The starting design was a 79-residue helical minibinder that laid its first two helices across the strands and loops of a bacterial MoaD/ThiS family protein.

Target: MAFVLTFVGPISRPSPERVTSAQAQGSFPTVEALLAHLGYQPVQFPHIAVLSDGVRLHALDPVPTDGELVVMVPTGGG

Starting binder: SEEERRQIKQLVIPVYLRVHGFFMRAIAEGSPEKIAKRFVALDEFDRKVRDLRDRGDFTLARVRALGDELLAEMERIAN

Here is the predicted structure of the unmutated complex.
């Protein structure tokens, strides 16, 4: 249906309900909108990487509507 | 190809995990200069990988070379 979220590394995990809701909505105009939906705070956004096929999306990029999106914190405290 | 894209994803994830370790070390040392230099290095990696995808040069060999370059730079900043 939509994208699938995979969380890797020491990132705080959103509730299963938020993950399911995001995947059911399936369309987010920006990566920041997705991260807000998952419950992350704006101060965290520069530290959170969302990868599509190994490529880190820009914060204001539209989120791909299918495929696996990997969410990691390469620069933040765990 | 799907296999190559899977391999690239499997390459980048461990690179990011190692980068996280370098950042945590710099934070623990209280070194804002090393933190800033590592941010710059990671931003360059992210941009170069996106450029490869956008130009149609998105291959395992090229992404591996960029990952190796990033990790070498992270080691250099650490010393």
């Amino acid at each position: 249906m939509a994208f699938v979220l995979t969380f890797v590394g020491p990132i705080s995990r959103p509730s299963p309900e938020r993950v399911t809701s995001a995947q059911a909505q399936g369309s987010f105009p920006t990566v920041e909108a997705l991260l807000a939906h998952l419950g992350y705070q704006p101060v965290q956004f520069p530290h959170i990487a969302v990868l599509s096929d190994g490529v880190r999306l820009h914060a204001l990029d539209p989120v791909p509507t299918d495929g696996e999106l990997v969410v990691m914190v390469p620069t933040g405290g765990g | 190809s799907e296999e190559e894209r899977r391999q690239i994803k499997q390459l980048v994830i461990p690179v990011y995990l190692r980068v996280h370790g370098f950042f945590m070390r710099a934070i623990a040392e209280g070194s804002p200069e090393k933190i800033a230099k590592r941010f710059v290095a990671l931003d360059e990696f992210d941009r170069k990988v996106r450029d490869l995808r956008d130009r149609g040069d998105f291959t395992l060999a090229r992404v591996r070379a960029l990952g190796d370059e990033l990790l070498a730079e992270m080691e250099r900043i650490a010393n």

On helix 1, Ile13, Tyr16 and Leu17 covered a hydrophobic patch formed by the target's Val8, Ala49, Leu51, Val70, Met72 and Pro74, while Arg5 and Lys9 paired with target Asp53 and Glu68. On helix 2, Asp46 and Arg50 held the target loop around Arg56.

All structures and binding changes here were computed, not measured. Every swap was made in the binder, on the best design so far, the current lead.

## Mutant 1

Swapping tyrosine 16 to glutamate, phenylalanine 39 to tyrosine and aspartate 46 to histidine sharply lowered predicted affinity. No reliable pose emerged. Tyr16 had rested against target Ala49, Leu51, Arg56, Met72 and Pro74, a largely greasy site where a carboxylate would probably be costly to bury. Removing Asp46 also took away the charge partner of target Arg56.

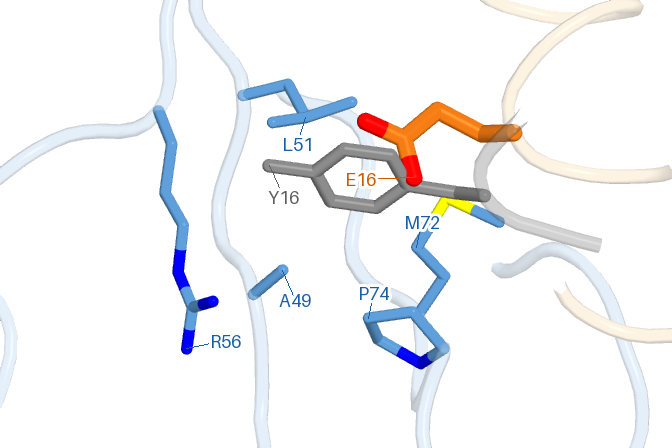
Tyrosine 16 (gray, old) to glutamate (orange, new), with target Ala49, Leu51, Arg56, Met72 and Pro74 in blue. These views use one predicted model apiece and draw its polar contacts as dashes; the text goes by what most predictions agree on, which may be fewer bonds.

## Mutant 2

Versus the current lead, the mutant with histidine 20 to serine, valine 49 to isoleucine and phenylalanine 58 to arginine was predicted to be the weaker binder. Ser20 kept the backbone hydrogen bond to target Pro74 but lost histidine's bonds to target Val73 and Gly76. Ile49 only grazed target Val55, while Arg58 gained a salt bridge to target Asp53. No single swap could be blamed.

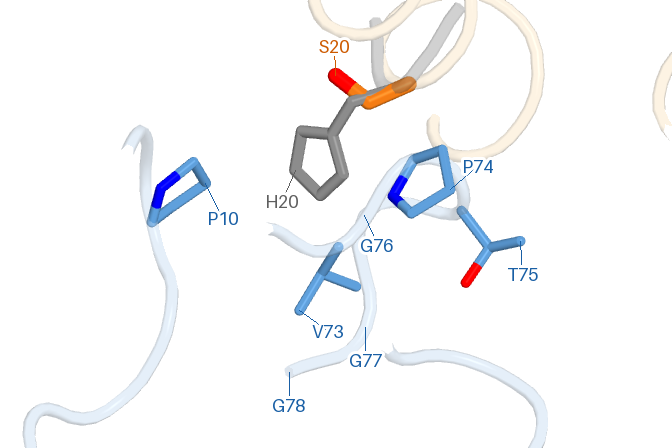
Histidine 20 to serine, beside target Pro10 and Val73 through Gly78.

## Mutant 3

With methionine 24 to serine, isoleucine 27 to arginine, aspartate 57 to glutamate and phenylalanine 58 to arginine, modelled binding was better. Arg27 reached the backbone of target Thr75, where isoleucine had made no lasting contact. Arg58 traded packing against target Val55 for a hydrogen bond to the backbone of target Asp53. Ser24 gave up contact with target Gly77, and Glu57 stayed off the interface.

Arginine's long reach and hydrogen-bond donors suit exposed loop carbonyls, which may explain the gain. All four swaps were carried forward into the new lead.

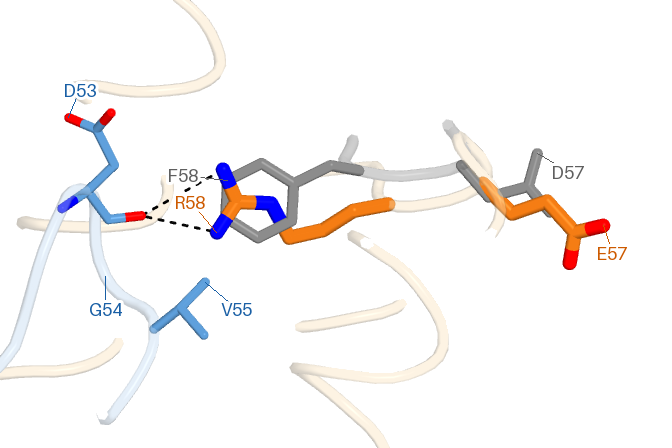
Phenylalanine 58 to arginine and aspartate 57 to glutamate, with target Asp53, Gly54 and Val55.

## Mutant 4

Changing arginine 5 to tyrosine, phenylalanines 23 and 39 to leucine and arginine 53 to threonine greatly reduced computed affinity. Both leucines still touched target Thr75, but Leu39 missed target His47. Binder His20 and Arg50 also lost hydrogen bonds to the target backbone, so the smaller side chains may have altered how the helices sat.

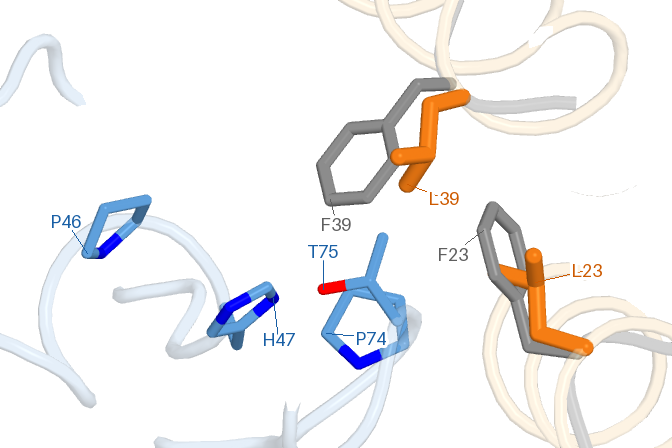
Phenylalanines 23 and 39 to leucine, with target Pro46, His47, Pro74 and Thr75.

## Mutant 5

Against the current lead, histidine 20 to glutamine, arginine 27 to glycine, valine 40 to alanine and arginine 58 to phenylalanine gave a weaker predicted binder. Hydrogen bonds to the backbone of target Gly76, Thr75 and Asp53 disappeared. Phe58 regained contact with target Val55, apparently too little to compensate, and glycine may also have loosened helix 1.

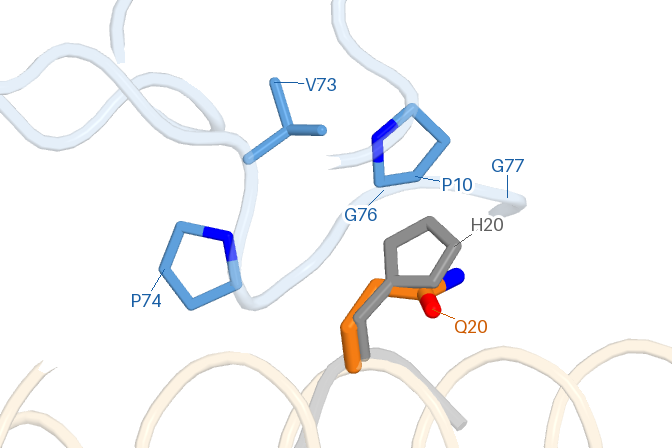
Histidine 20 to glutamine, near target Pro10, Pro74 and Gly76.

## Mutant 6

Under valine 12 to asparagine, leucine 17 to isoleucine, arginine 27 to asparagine and aspartate 46 to tryptophan, predicted binding was far worse. The mutant could not be placed with confidence. A bulky indole replacing the salt bridge to target Arg56 was one plausible cause, and Asn27 was probably too short to reach target Thr75.

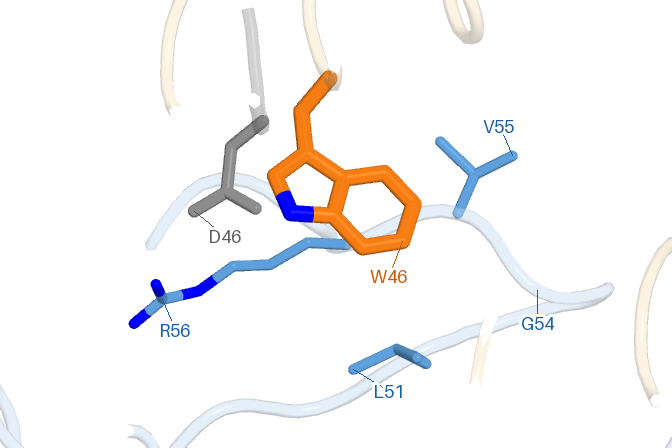
Aspartate 46 to tryptophan, with target Leu51 and Gly54 through Arg56.

## Mutant 7

Swapping arginine 5 to histidine, tyrosine 16 to asparagine, phenylalanine 23 to asparagine and arginine 50 to isoleucine cut expected affinity steeply. There was no trustworthy pose to inspect. Small amides would poorly replace the rings covering target Met72, Pro74 and Thr75, and isoleucine could not supply Arg50's hydrogen bonds to target Arg56 and His58.

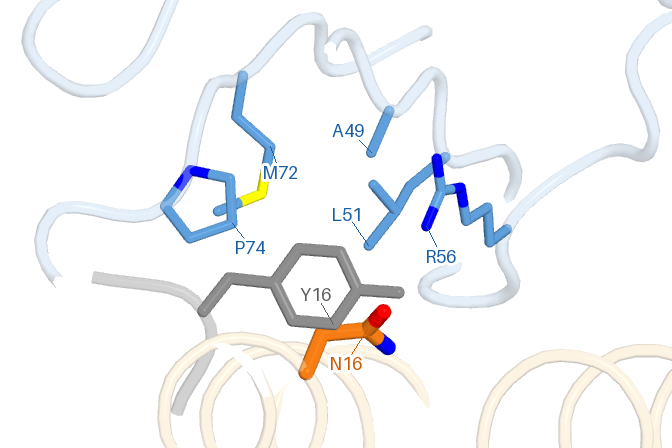
Tyrosine 16 to asparagine, among target Ala49, Leu51, Met72 and Pro74.

## Mutant 8

Next to the current lead, the mutant with lysine 9 to glutamate, leucine 42 to phenylalanine, arginine 50 to glutamine and arginine 53 to serine was modelled as much weaker. Its placement was uncertain, but Glu9 would put an acid opposite target Glu68, turning a salt bridge into likely repulsion. Both replaced arginines had also leaned on target Val55.

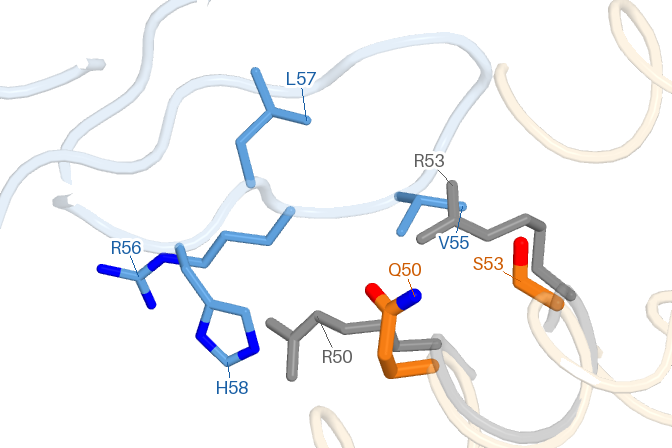
Arginine 50 to glutamine and arginine 53 to serine, overlaid on the earlier pose by target Val55 through His58.

## Mutant 9

With histidine 20 to serine, valine 49 to isoleucine and alanine 72 to aspartate, computed binding was worse. Ser20 lost target Pro10 and Gly76, though it bonded to the backbone of target Val73. Ile49 added no real packing, and Asp72, on helix 3, made no steady contact. Binder Tyr16 slipped off target Ala49 and Arg56, which may have contributed.

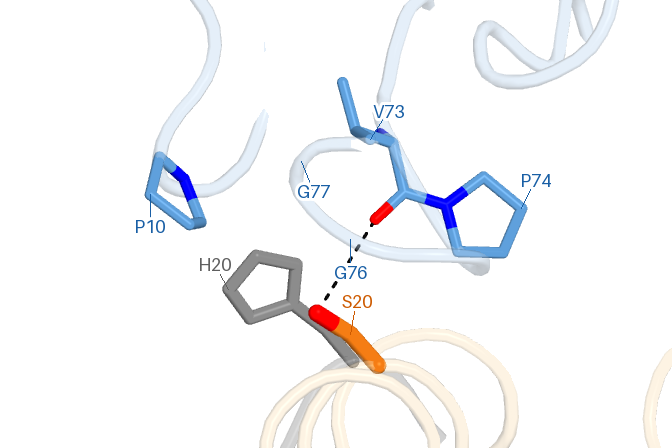
Histidine 20 to serine, with target Pro10, Val73, Pro74 and Gly76.

## Mutant 10

Changing histidine 20 to serine, valine 49 to isoleucine and arginine 53 to histidine lowered predicted affinity. His53 still touched target Val55, but target Arg56 lost its packing with binder Tyr16 and its backbone bond to binder Arg50. Ser20 and Ile49 had so far always appeared together, so their effects could not be separated.

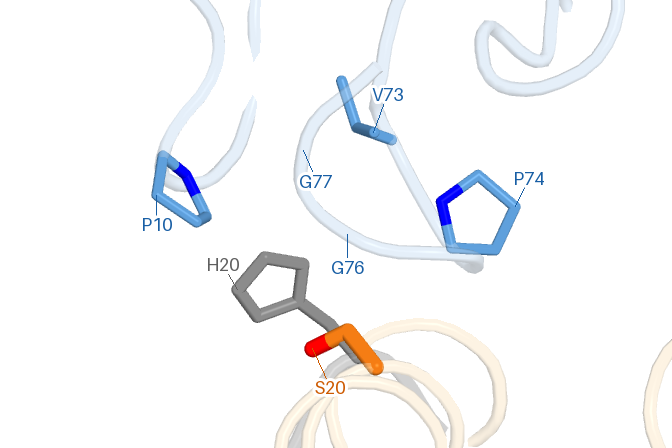
Histidine 20 to serine, facing target Pro10, Pro74 and Gly76.

## Mutant 11

Versus the current lead, lysine 9 to arginine, tyrosine 16 to glutamate, arginine 27 to phenylalanine and phenylalanine 39 to threonine made a far weaker predicted binder. No dependable complex formed in the model. Glu16 again brought charge to the hydrophobic patch, and the swaps at 27 and 39 removed side chains that had held target Thr75.

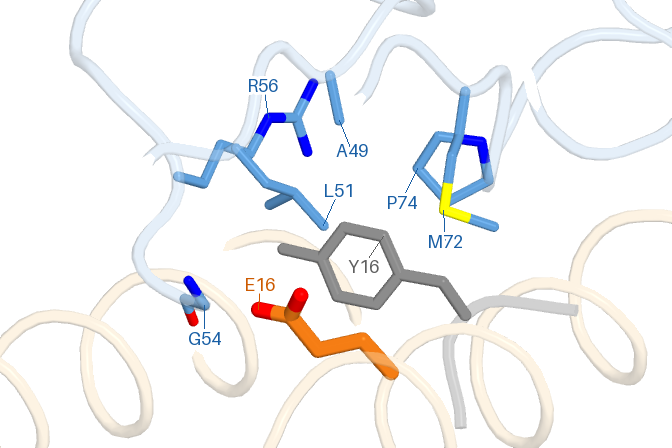
Tyrosine 16 to glutamate, overlaid on the earlier pose among target Ala49, Leu51, Met72 and Pro74.

## Mutant 12

Under lysine 9 to arginine, leucine 17 to glutamate, phenylalanine 39 to tyrosine and arginine 50 to tryptophan, modelled binding was worse. Arg9 switched its salt bridge from target Glu68 to Asp53, Glu17 lost target Met72, and Tyr39 lost target His47. Trp50 stayed against target Val55 without arginine's hydrogen bonds, suggesting that bulk alone did not satisfy that loop.

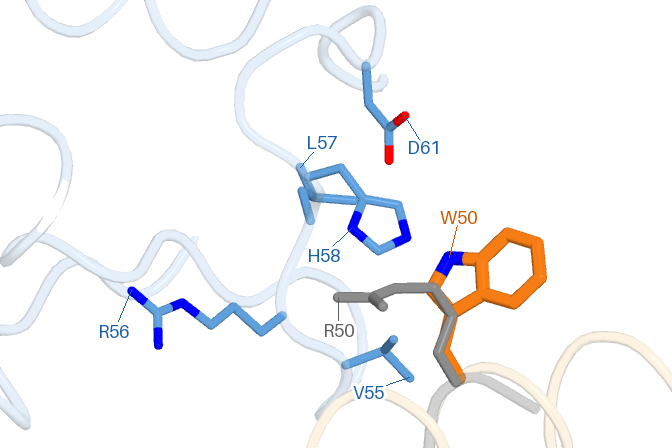
Arginine 50 to tryptophan, with target Val55 through His58 and Asp61.

## Mutant 13

Swapping histidine 20 to serine, proline 32 to alanine, isoleucine 35 to proline and phenylalanine 39 to lysine sharply reduced computed affinity. The pose was unresolved. Binder positions 32 and 35 had made no steady target contact, but a proline within helix 2 could have distorted it, just as Lys39 removed the ring lying against target His47 and Thr75.

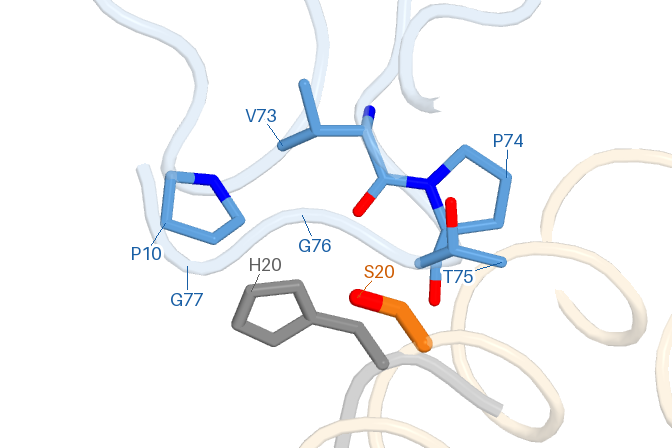
Histidine 20 to serine, overlaid on the earlier pose near target Pro10 and Val73 through Gly77.

## Mutant 14

Compared with the current lead, the mutant with lysine 9 to arginine, tyrosine 16 to alanine, arginine 50 to glutamate and arginine 58 to histidine was expected to bind far more weakly. It found no convincing pose. Alanine probably left a hole over target Leu51 and Met72, and glutamate could not replace Arg50 as a donor to the backbone of target Arg56.

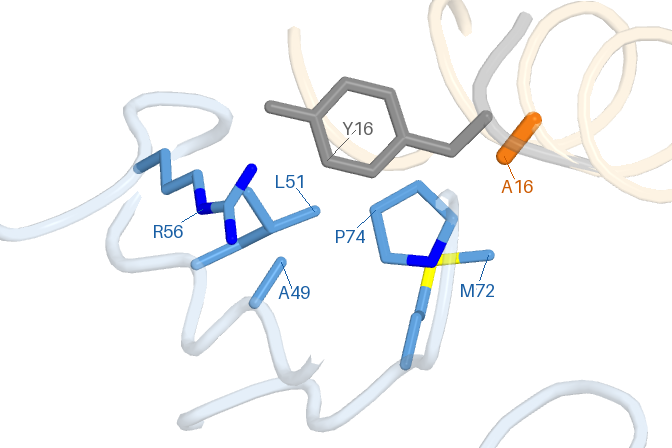
Tyrosine 16 to alanine, overlaid on the earlier pose with target Ala49, Leu51, Met72 and Pro74.

## Mutant 15

With proline 14 to arginine, histidine 20 to serine and glutamate 29 to glutamine, predicted binding was better. The contacts did not readily explain this. Positions 14 and 29 made no steady target contact before or after, and Ser20 held only target Pro74, although binder Val12 settled onto target Leu51.

One possibility is that removing Pro14 restored a backbone hydrogen bond and steadied helix 1. Serine's own contribution was unclear, but His20 was evidently dispensable in this setting. All three swaps were kept in the new lead.

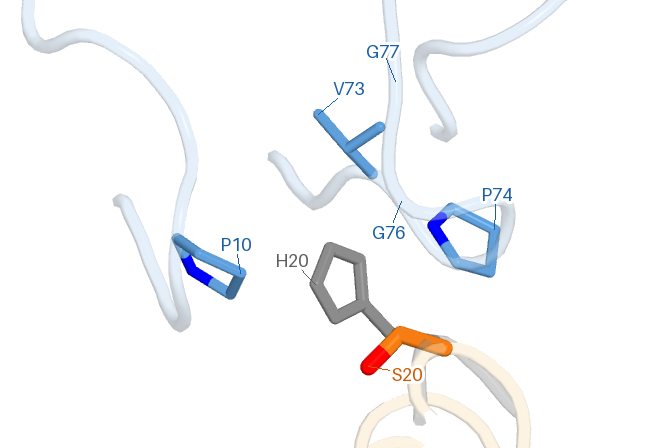
Histidine 20 to serine, alongside target Pro10, Val73, Pro74 and Gly76.

## Mutant 16

Changing arginine 27 to lysine, leucine 42 to arginine and arginine 58 to phenylalanine greatly lowered modelled affinity. Leu42 had nestled against target Pro74, whereas Arg42 sat near target Arg56 and probably repelled it. Lys27 lost the bond to target Thr75 despite keeping the charge, and Phe58 exchanged polar contacts with target Asp53 for packing against target Val55.

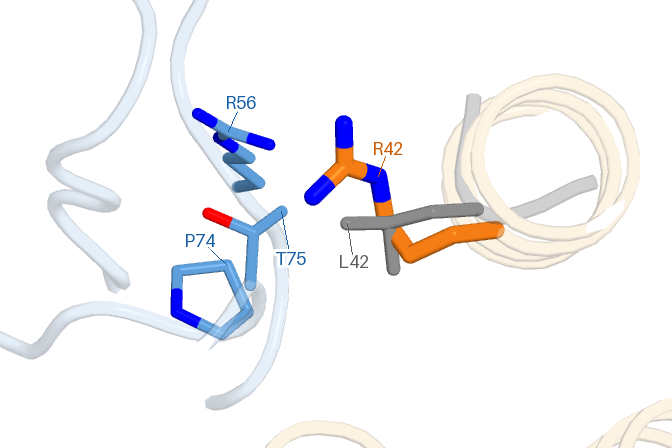
Leucine 42 to arginine, with target Arg56, Pro74 and Thr75.

## Mutant 17

Against the current lead, leucine 17 to methionine, aspartate 46 to serine, arginine 50 to methionine and arginine 58 to lysine gave a much weaker predicted binder. With no reliable pose, the likeliest explanation was the joint loss of Asp46 and Arg50, which had given helix 2 its polar grip on target Arg56 and His58.

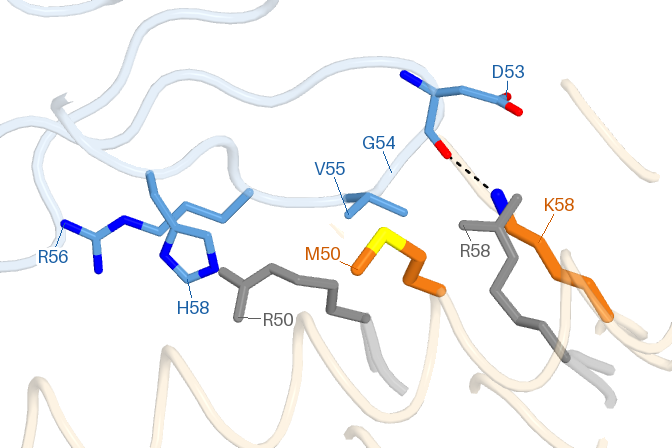
Arginine 50 to methionine and arginine 58 to lysine, with target Asp53 through Arg56 and His58.

## Mutant 18

Under isoleucine 13 to methionine, arginine 27 to methionine, phenylalanine 39 to lysine and arginine 53 to methionine, computed binding was worse. Met13 still covered target Val70 and Met72, and Met53 kept target Val55. The cost more likely lay in positions 27 and 39 losing their hold on target Thr75 and His47, and in binder Lys9 parting from target Glu68.

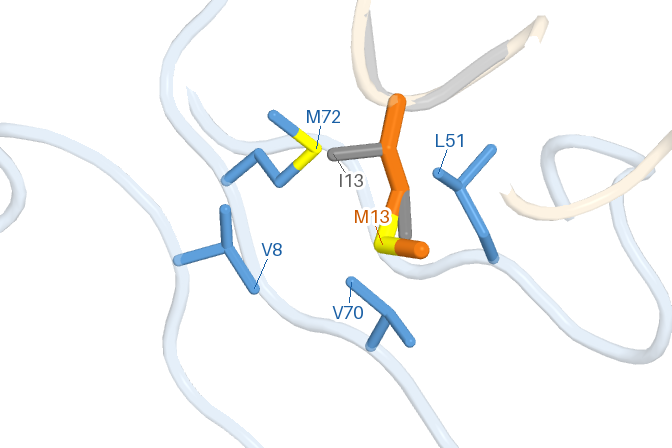
Isoleucine 13 to methionine, among target Val8, Leu51, Val70 and Met72.

## Mutant 19

Swapping arginine 5 to lysine, lysine 9 to histidine, leucine 17 to methionine and arginine 50 to glutamine lowered expected affinity. Met17 preserved leucine's contacts, and His9 gained packing against target Leu51 and Val70. However, positions 5 and 9 gave up their salt bridges to target Asp53 and Glu68, and Gln50 lost the backbone bond to target Arg56. A new bridge from binder Arg53 to target Asp53 apparently did not make up the difference.

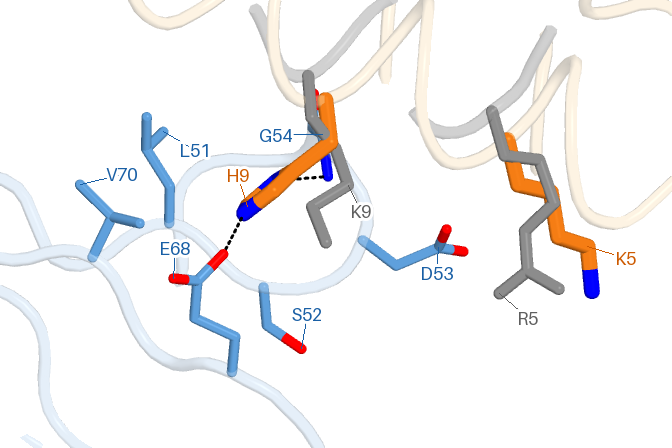
Lysine 9 to histidine and arginine 5 to lysine, with target Leu51, Asp53, Glu68 and Val70.

## The best design and what the target wants

The best design overall was mutant 15, which included the swaps of mutant 3 and was predicted to bind far better than the start.

Final binder: SEEERRQIKQLVIRVYLRVSGFFSRARAQGSPEKIAKRFVALDEFDRKVRDLRDRGERTLARVRALGDELLAEMERIAN

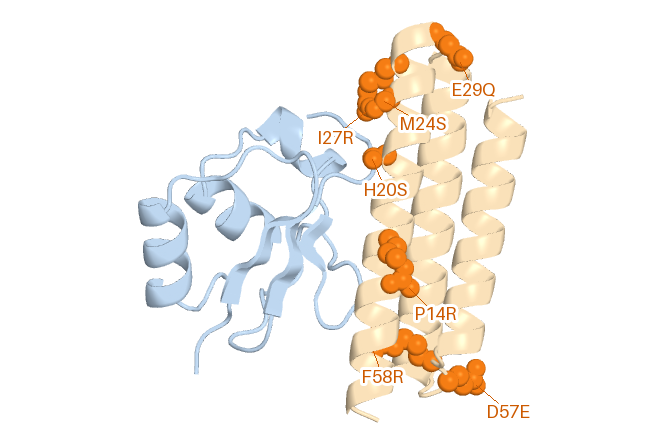
The final complex, with the target pale blue, the binder pale orange and side chains that differ from the start as orange spheres.

Swaps always came in groups, so the preferences of single positions are inferences. The predictions favored a hydrophobic center, with aromatic Tyr16 flanked by nonpolar side chains at 13 and 17 over the patch around target Met72. Beside it, binder Leu42 covered target Pro74, and the rings of Phe23 and Phe39 lay against target Thr75.

Around that center, they favored matched charges and long hydrogen-bond donors. Binder Arg5 and Arg58 faced target Asp53, Lys9 faced target Glu68, and Asp46 faced target Arg56, while Arg27 and Arg50 reached the target's loop backbones. Position 20 kept its backbone bond to target Pro74 as histidine, glutamine or serine.

The predictions argued against small or charged residues at 16, acids at 9, 17 or 50, a positive charge at 42, and giving up Phe39, Asp46 or Arg50. More tentatively, they favored keeping proline out of the interior of the binding helices.